Engineer: The target is a universal stress protein from Deferribacter: MFKPKKILVPVDFSDRSEISLAKALEIAENVGSKVVIVHVIEKKDNDLISMYLSKEQLEKINSDIKEFAEKQMDELIAKVGTGKTVYIEKRIVFGVPYDVIVDLTEKEDFDLVVIASHGRSGLEKFFYGSTTEKVVRRAACSVLLVKEKK
The starting design is a 92-residue minibinder: EERRRRRFIERIRIRVSVGKGGEDEAEDFFFRLAREFMEDDEVEQILVRIRRRGDDDRIFVEVEFEVEGENDDDDPEEEEEPEVFVFYVVVD

Predicted starting complex, target first:
């Protein structure tokens, strides 16, 4: 029986995030895992803005973006995790999603990454050219791929 | 009326011996297998681990799958045990 100690849940605040977090919490309740939720903020638009703004203005924008993401995480946790006795850590990181996720699995003793899709209709986008493909190929730990039932 | 369905768990291990530069092709093949499992309506989730192993002279790419889901119970009185499939493929 696979008993992960530390589970990574990448979230993009879509309905898929609810599925992946719910599965991770189910596992964690059963075996006593720590859950880390990570959201990666991509930098591409910030690079263009950085050409026109002061360092202080950029820091404020990044802080505001991070604060907004933290609110979205809190809402997700409240929706999916209410009443559960599971240790949850939140992470918000600027970068490229698959690089951040893979780096975390290589550097921080994660045993499992949980990723979800919206059933059959979303599988092509889920697999081709996606973060999922790169994580499955490169992650230093097991990856659980979950479909929504129905 | 209760629909009779049975959960299944299948464990699959594949090891492929590859020559220089064949690792990416083996990993591509394993990722396509993961996709094919997820396209099966009976499959609800898969656990997948792909890794490279070997020494200076021999390179292996290994995958472990744990495929879990529900199927239509063609024999509702029969309890199924998890199946384990192990395959070894050598590419010279």
């Amino acid at each position: 029986m696979f008993k992960p100690k530390k589970i990574l849940v990448p979230v993009d605040f879509s309905d898929r995030s609810e599925i992946s977090l719910a599965k991770a919490l189910e596992i964690a309740e059963n075996v006593g895992s720590k859950v880390v939720i990570v959201h990666v903020i991509e930098k591409k638009d910030n690079d263009l803005i950085s050409m026109y703004l002061s360092k202080e203005q950029l820091e404020k924008i990044n802080s505001d973006i991070k604060e907004f993401a933290e609110k979205q995480m809190d809402e997700l946790i409240a929706k999916v995790g209410t009443g559960k006795t599971v240790y949850i850590e939140k992470r918000i990181v600027f970068g490229v999603p698959y690089d951040v996720i893979v780096d975390l699995t290589e550097k921080e003793d994660f045993d499992l990454v949980v990723i979800a899709s919206h059933g059959r209709s979303g599988l092509e986008k889920f697999f081709y050219g996606s973060t999922t493909e790169k994580v499955v190929r490169r992650a230093a730990c097991s990856v659980l791929l979950v479909k929504e039932k129905k | 009326e209760e629909r009779r369905r049975r959960r299944f768990i299948e464990r699959i291990r594949i090891r492929v011996s590859v020559g220089k530069g064949g690792e990416d092709e083996a990993e591509d093949f394993f990722f396509r297998l993961a996709r094919e499992f997820m396209e099966d309506d009976e499959v609800e989730q898969i656990l997948v681990r792909i890794r490279r192993r070997g020494d200076d002279d021999r390179i292996f790419v290994e995958v472990e799958f744990e495929v879990e889901g529900e199927n239509d119970d063609d024999d509702p009185e029969e309890e199924e045990e998890p199946e384990v499939f192990v395959f070894y493929v050598v590419v010279d």
Where do they meet?

Analyst: The binder's second strand pairs with the target strand running from Ser142 to Lys147. Its first helix lies against target Phe127, Glu133 and Val136, and its acidic residues reach target Arg120 and Arg137. All structures and binding changes here are computed predictions, not observations. We compare each candidate with the reference, the best design so far.

Engineer: Take Met38Ser + Glu44Trp. In the helix, Met38 touches target Phe127, Leu145, Val146 and Lys147. In the strand, Glu44 pairs with target Lys147's backbone and salt-bridges Lys149. If built, would this candidate beat the reference?

Analyst: Probably not; it is predicted to fall far short, with no reliable placement on the target. Serine may leave a hydrophobic gap, and tryptophan gives up a charge pair, but their effects can't be separated.

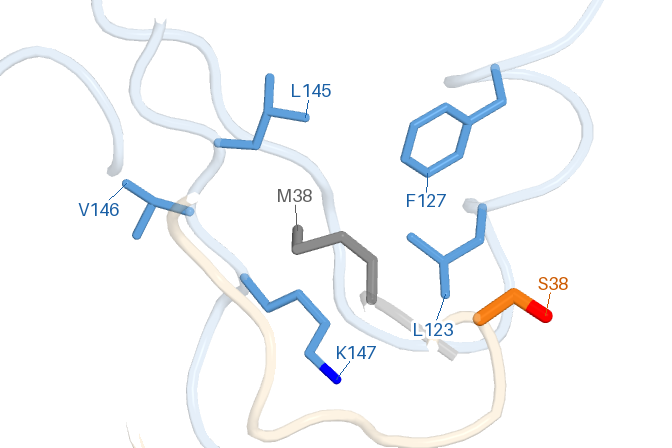
Met38Ser, overlaid on the earlier design's pose near target Phe127 and Leu145, with the old side chain gray, the new orange and target residues blue. Throughout, dashed lines are the polar contacts of just the one model drawn; the discussion ignores those that don't recur across predictions.

Engineer: In the helix, Asp24 only grazes target Arg137, and Ala34 target Phe127. What's the binding outcome of Asp24Glu + Ala34Leu?

Analyst: A large predicted improvement, making this the reference. Leu34 packs against target Phe126 and Leu145, while Glu24 makes no lasting contact. Binder Arg52 gains a hydrogen bond to target Arg137's backbone, though binder Arg35 and Met38 lose some contacts. Leucine plausibly fills hydrophobic space that alanine leaves empty, but neither substitution is tested alone.

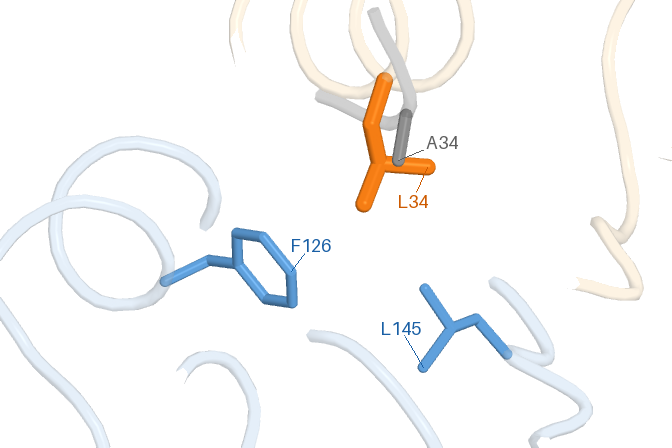
Ala34Leu beside target Phe126 and Leu145.

Engineer: Met38 now rests on target Leu123, Leu145 and Lys147, and the strand's Leu47 on target Phe2, Ser142 and Leu144. Does Met38Arg + Leu47Trp make the binder stickier?

Analyst: No, it is predicted to be much less sticky, and its position is uncertain. Arginine brings positive charge to a greasy patch beside a lysine, and tryptophan may be too bulky.

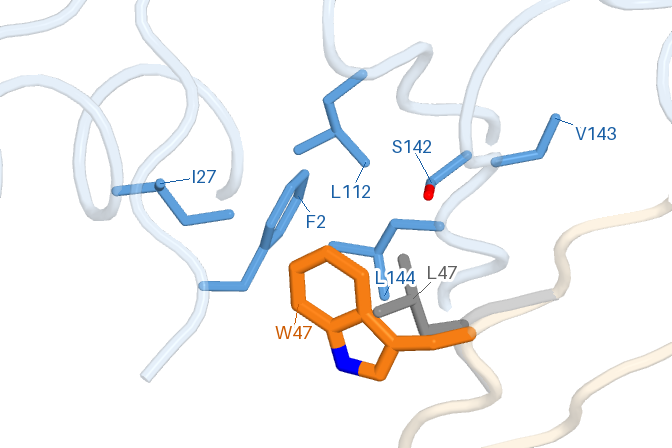
Leu47Trp near target Phe2, Ser142 and Leu144.

Engineer: Glu44 pairs with target Lys147's backbone, while its neighbor Gln45 hydrogen-bonds to target Lys23 and touches Leu144. What's the likely effect of Glu44Ile + Gln45Tyr?

Analyst: Likely a large loss in binding, with no dependable bound arrangement. Tyrosine may not reproduce glutamine's hydrogen bond, and isoleucine removes an acid from a lysine-rich area.

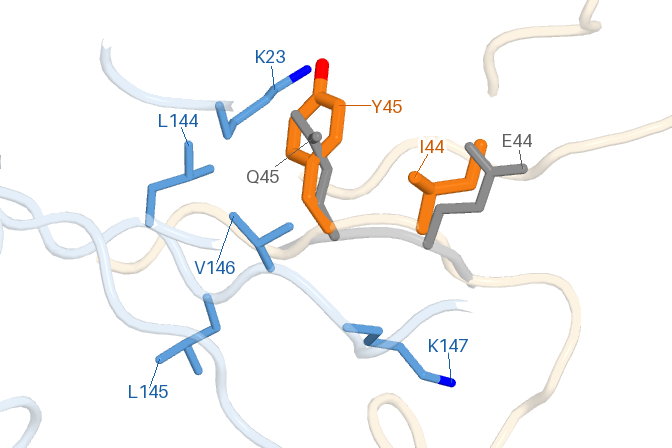
Gln45Tyr and Glu44Ile near target Lys23, Leu144 and Lys147.

Engineer: Asp40, in the loop, has a backbone hydrogen bond with target Lys147, and Leu47 covers target Phe2, Ser142 and Leu144. Does Asp40Asn + Leu47Val give better affinity than the reference?

Analyst: No, poorer predicted affinity. Asn40 keeps the bond, but Val47 reaches only target Leu144. Valine seems too short for this patch, although the lost charge at 40 could also matter.

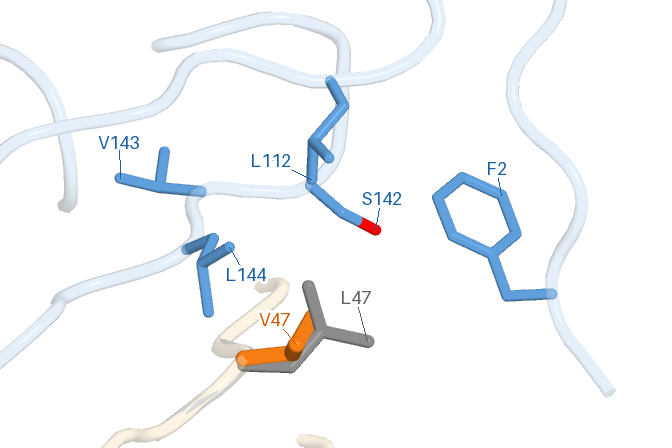
Leu47Val beside target Phe2, Ser142 and Leu144.

Engineer: Leu34 contacts target Phe126 and Leu145. The strand's Val48 sits against target Val136 and Val143, pairing with the latter's backbone. Would Leu34Tyr + Val48Trp, if built, beat the reference?

Analyst: Probably not; it is expected to trail by a wide margin, without a credible binding position. Two large rings may overcrowd the space where the binder's helix and strand meet the target.

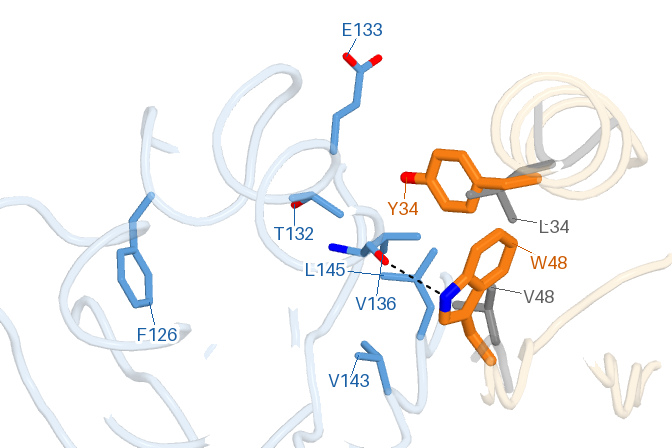
Val48Trp and Leu34Tyr near target Phe126, Val136, Val143 and Leu145.

Engineer: The helix's Asp28 salt-bridges target Arg137. The strand's Arg49 hydrogen-bonds to target Ala140's backbone and touches Cys141 and Ser142. What comes of Asp28Ser + Arg49Glu?

Analyst: A large predicted reduction in binding, and no trustworthy complex. Serine cannot form the salt bridge, and glutamate reverses the charge at 49. Either could contribute.

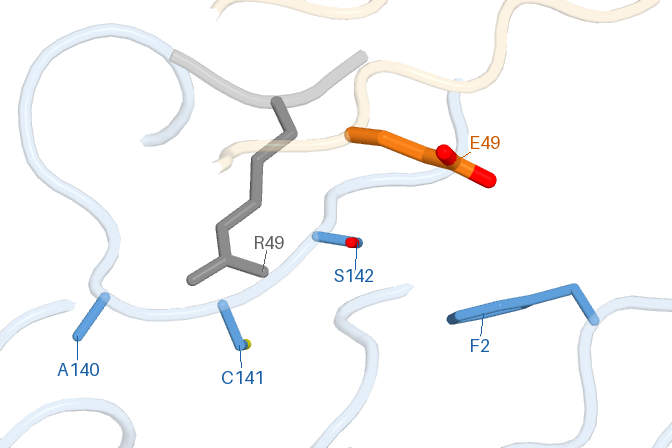
Arg49Glu near target Ala140, Cys141 and Ser142.

Engineer: Asp40 has its backbone bond to target Lys147. Further along the strand, Arg52 bonds to target Arg137's backbone but lies near the like-charged Arg138. Does Asp40Phe + Arg52Tyr make the binder stickier?

Analyst: No, less sticky in the prediction. Phe40 retains the backbone bond, whereas Tyr52 only brushes the two target arginines. Losing the hydrogen bond at 52, or the acid at 40, may outweigh any relief from repulsion.

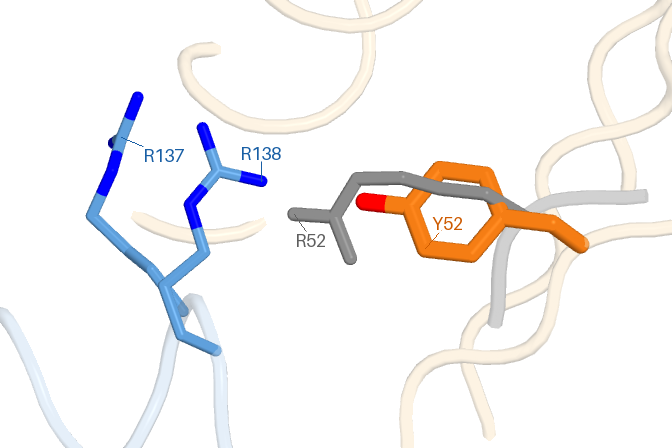
Arg52Tyr beside target Arg137 and Arg138.

Engineer: The helix's Arg35 leans on target Phe127, and the strand's Ile46 pairs with target Leu145's backbone. What's the likely effect of Arg35Lys + Ile46Phe?

Analyst: Likely a large loss in binding. Lys35 moves to target Tyr128 and Glu124, salt-bridging the latter, and Phe46 keeps its pairing and adds packing on target Leu145. Meanwhile, binder Met38 loses its packing on target Lys147, and binder Glu39 nears the like-charged Glu124. The ring may displace the helix, but these contacts don't fully explain so large a drop.

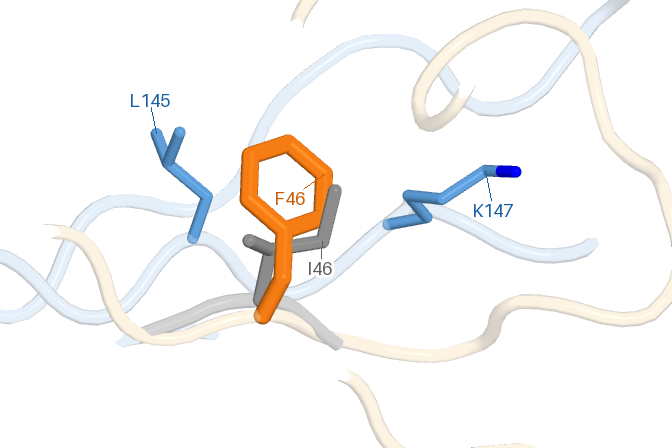
Ile46Phe beside target Leu145 and Lys147.

Engineer: The helix's Phe31 lies against target Phe126, Glu133, Val136 and Arg137, and Val48 against target Val136 and Val143. Does Phe31Glu + Val48Ser improve affinity over the reference?

Analyst: No, the computed affinity is far poorer, with no convincing fit. Both substitutions remove nonpolar cover from target Val136, and glutamate may also repel target Glu133.

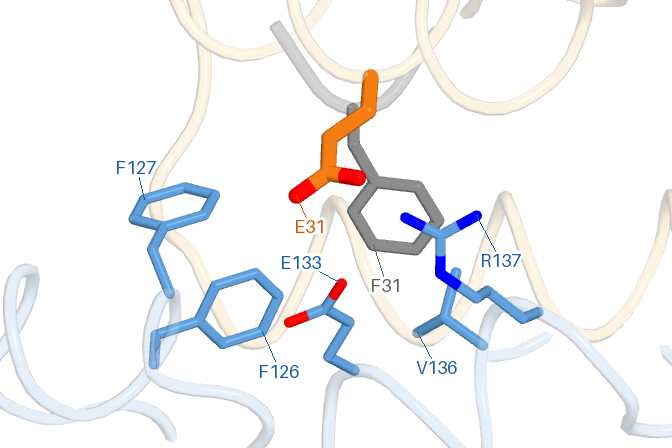
Phe31Glu overlaid on the earlier design's pose, near target Phe126, Glu133, Val136 and Arg137.

Engineer: The helix's Glu27 salt-bridges target Arg137 and Arg138, and Arg49 contacts target Ala140, Cys141 and Ser142. Would a binder built with Glu27Gln + Arg49Ile beat the reference?

Analyst: Probably not; it is predicted to be far behind, and its placement is unresolved. Glutamine has glutamate's shape without its charge, so the lost salt bridges are a plausible cause. Isoleucine also cannot make arginine's side-chain hydrogen bond.

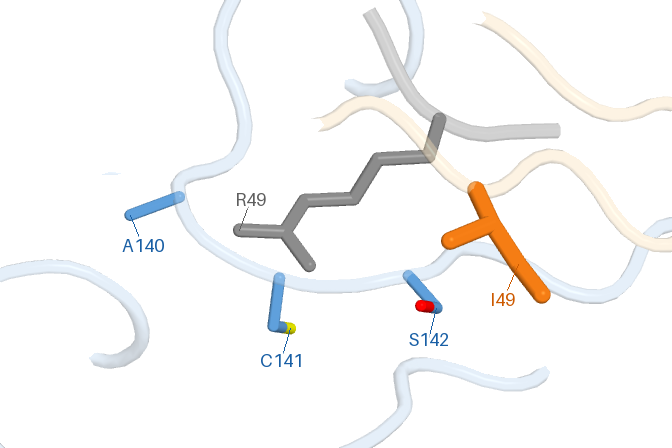
Arg49Ile near target Ala140, Cys141 and Ser142.

Engineer: Asp40 bonds through its backbone to target Lys147, and Val48 nestles against target Val136 and Val143. What's the binding outcome of Asp40His + Val48Leu?

Analyst: A large predicted reduction, without a well-defined complex. Other replacements at 40 keep the backbone bond and cost less, which casts suspicion on Leu48. Valine suits strands and may fit a space too tight for leucine, though histidine isn't ruled out.

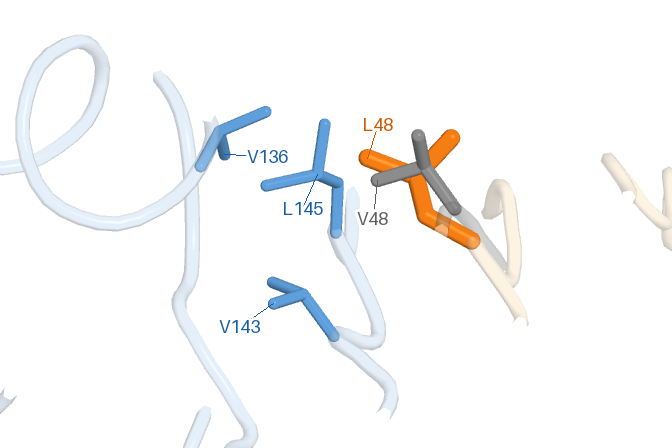
Val48Leu near target Val136, Val143 and Leu145.

Engineer: Glu10, in the first strand, has no lasting target contact, while Phe31 meets target Phe126, Glu133, Val136 and Arg137. Does Glu10Ile + Phe31Met make the binder stickier?

Analyst: Yes, it is predicted to be stickier and becomes the reference. Met31 keeps target Glu133, Val136 and Arg137 but drops Phe126, and Ile10 stays clear of the target. The contacts don't explain the gain. Flexible methionine might fit more comfortably, or isoleucine might steady the binder's own sheet.

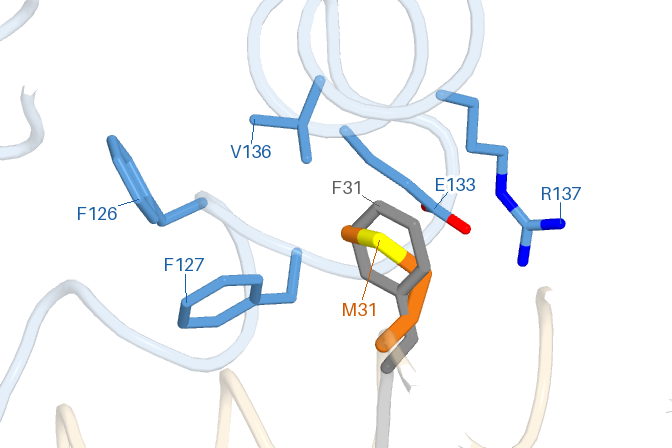
Phe31Met near target Phe126, Glu133, Val136 and Arg137.

Engineer: Ile46 pairs with target Leu145's backbone, and Arg49 still bonds to target Ala140 and touches Cys141 and Ser142. What's the likely effect of Ile46Ser + Arg49Val?

Analyst: Likely no real change in binding, so the reference stays. Ser46 preserves the pairing, and Val49 touches only target Ser142. Arg49's hydrogen bond therefore looks dispensable here, suggesting that the earlier losses involving 49 owe more to the changes at Asp28 and Glu27.

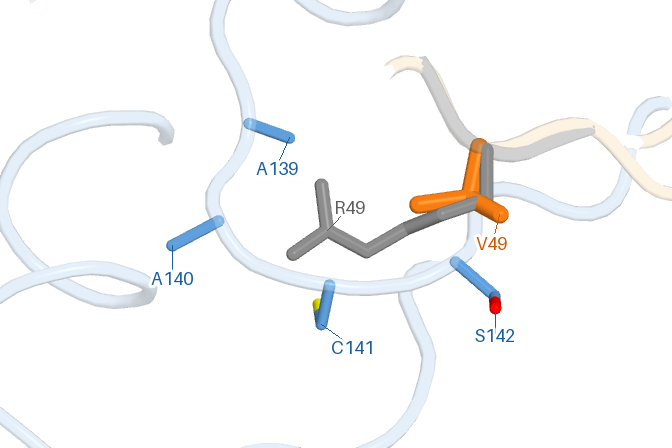
Arg49Val near target Ala140, Cys141 and Ser142.

Engineer: Arg35 rests on target Phe127, and Ile46 has its backbone pairing with target Leu145. Does Arg35Asp + Ile46Val give better affinity than the reference?

Analyst: No, about equal predicted affinity, and neither substitution is kept. Val46 remains paired. Asp35 salt-bridges target Arg120, bonds to Phe127's backbone and touches Phe126 and Tyr128. Binder Met31 and Leu34 also reach target Tyr128, but Leu34 loses Phe127. The gains may be offset by that loss or by the cost of burying a charge.

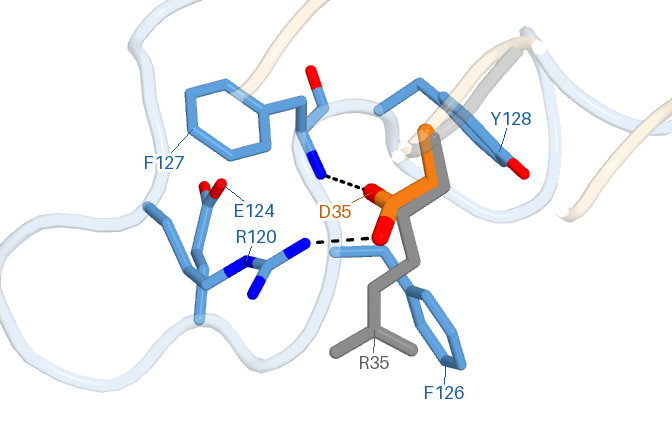
Arg35Asp near target Arg120, Phe126, Phe127 and Tyr128.

Engineer: Glu44 pairs with target Lys147's backbone, and Arg52 bonds to target Arg137's backbone. If built, would Glu44Leu + Arg52Glu beat the reference?

Analyst: Probably not; it is predicted to fall well short. Leu44 stays paired, but Glu52 makes no lasting contact. Binder Arg35 gains a salt bridge to target Glu133, and binder Gln45 touches target Val146, apparently without compensating. Glutamate cannot donate arginine's hydrogen bond, and leucine may suit the lysine-rich surroundings poorly.

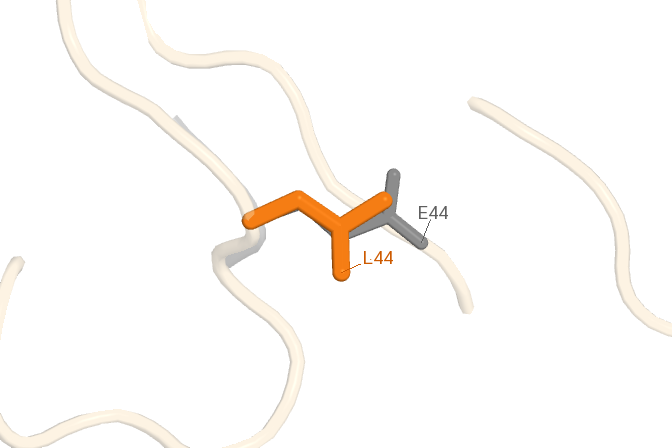
Glu44Leu, with no target residue close enough to be drawn.

Engineer: Which design is best overall?

Analyst: The one carrying Glu10Ile + Asp24Glu + Phe31Met + Ala34Leu. It is predicted to bind far better than the start, with a confidently modelled interface. Its sequence is: EERRRRRFIIRIRIRVSVGKGGEEEAEDFFMRLLREFMEDDEVEQILVRIRRRGDDDRIFVEVEFEVEGENDDDDPEEEEEPEVFVFYVVVD

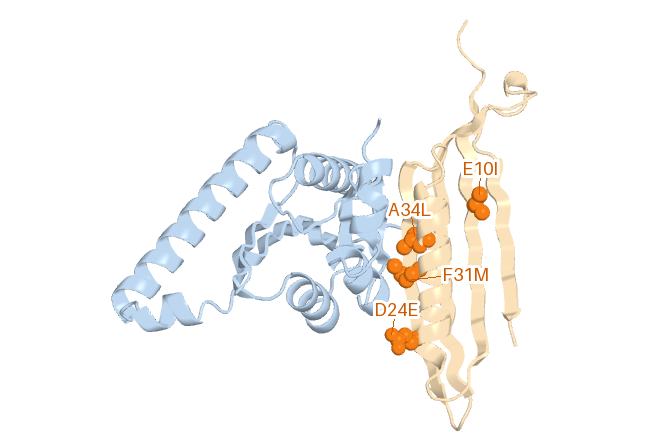
The final complex, with the target pale blue, the binder pale orange and side chains that differ from the start as orange spheres.

Engineer: What does this target want from a binder?

Analyst: The predictions favor a strand whose positions 44, 46 and 48 pair with the backbones of target Lys147, Leu145 and Val143. Along it, they favor compact valine at 48, leucine at 47 to reach target Phe2 and Leu144, and glutamine at 45 for target Lys23. In the helix, they favor nonpolar, nonaromatic Met31, Leu34 and Met38 over the patch around target Phe127, Val136 and Leu145.

Around that core, they favor acids at 27 and 28 facing target Arg137, and arginine at 52 to bond with its backbone. Binder Glu44 and Asp40 are worth keeping, since every candidate replacing either is predicted to bind worse. Position 46 tolerates serine or valine, 49 valine, and 35 aspartate.

Substitutions come in pairs throughout, so these individual preferences are inferences. Taken together, the predictions argue against bulky rings at 34 and 45 to 48, polar or charged residues at 31, 38 and 48, and neutralizing the acids that face target Arg137.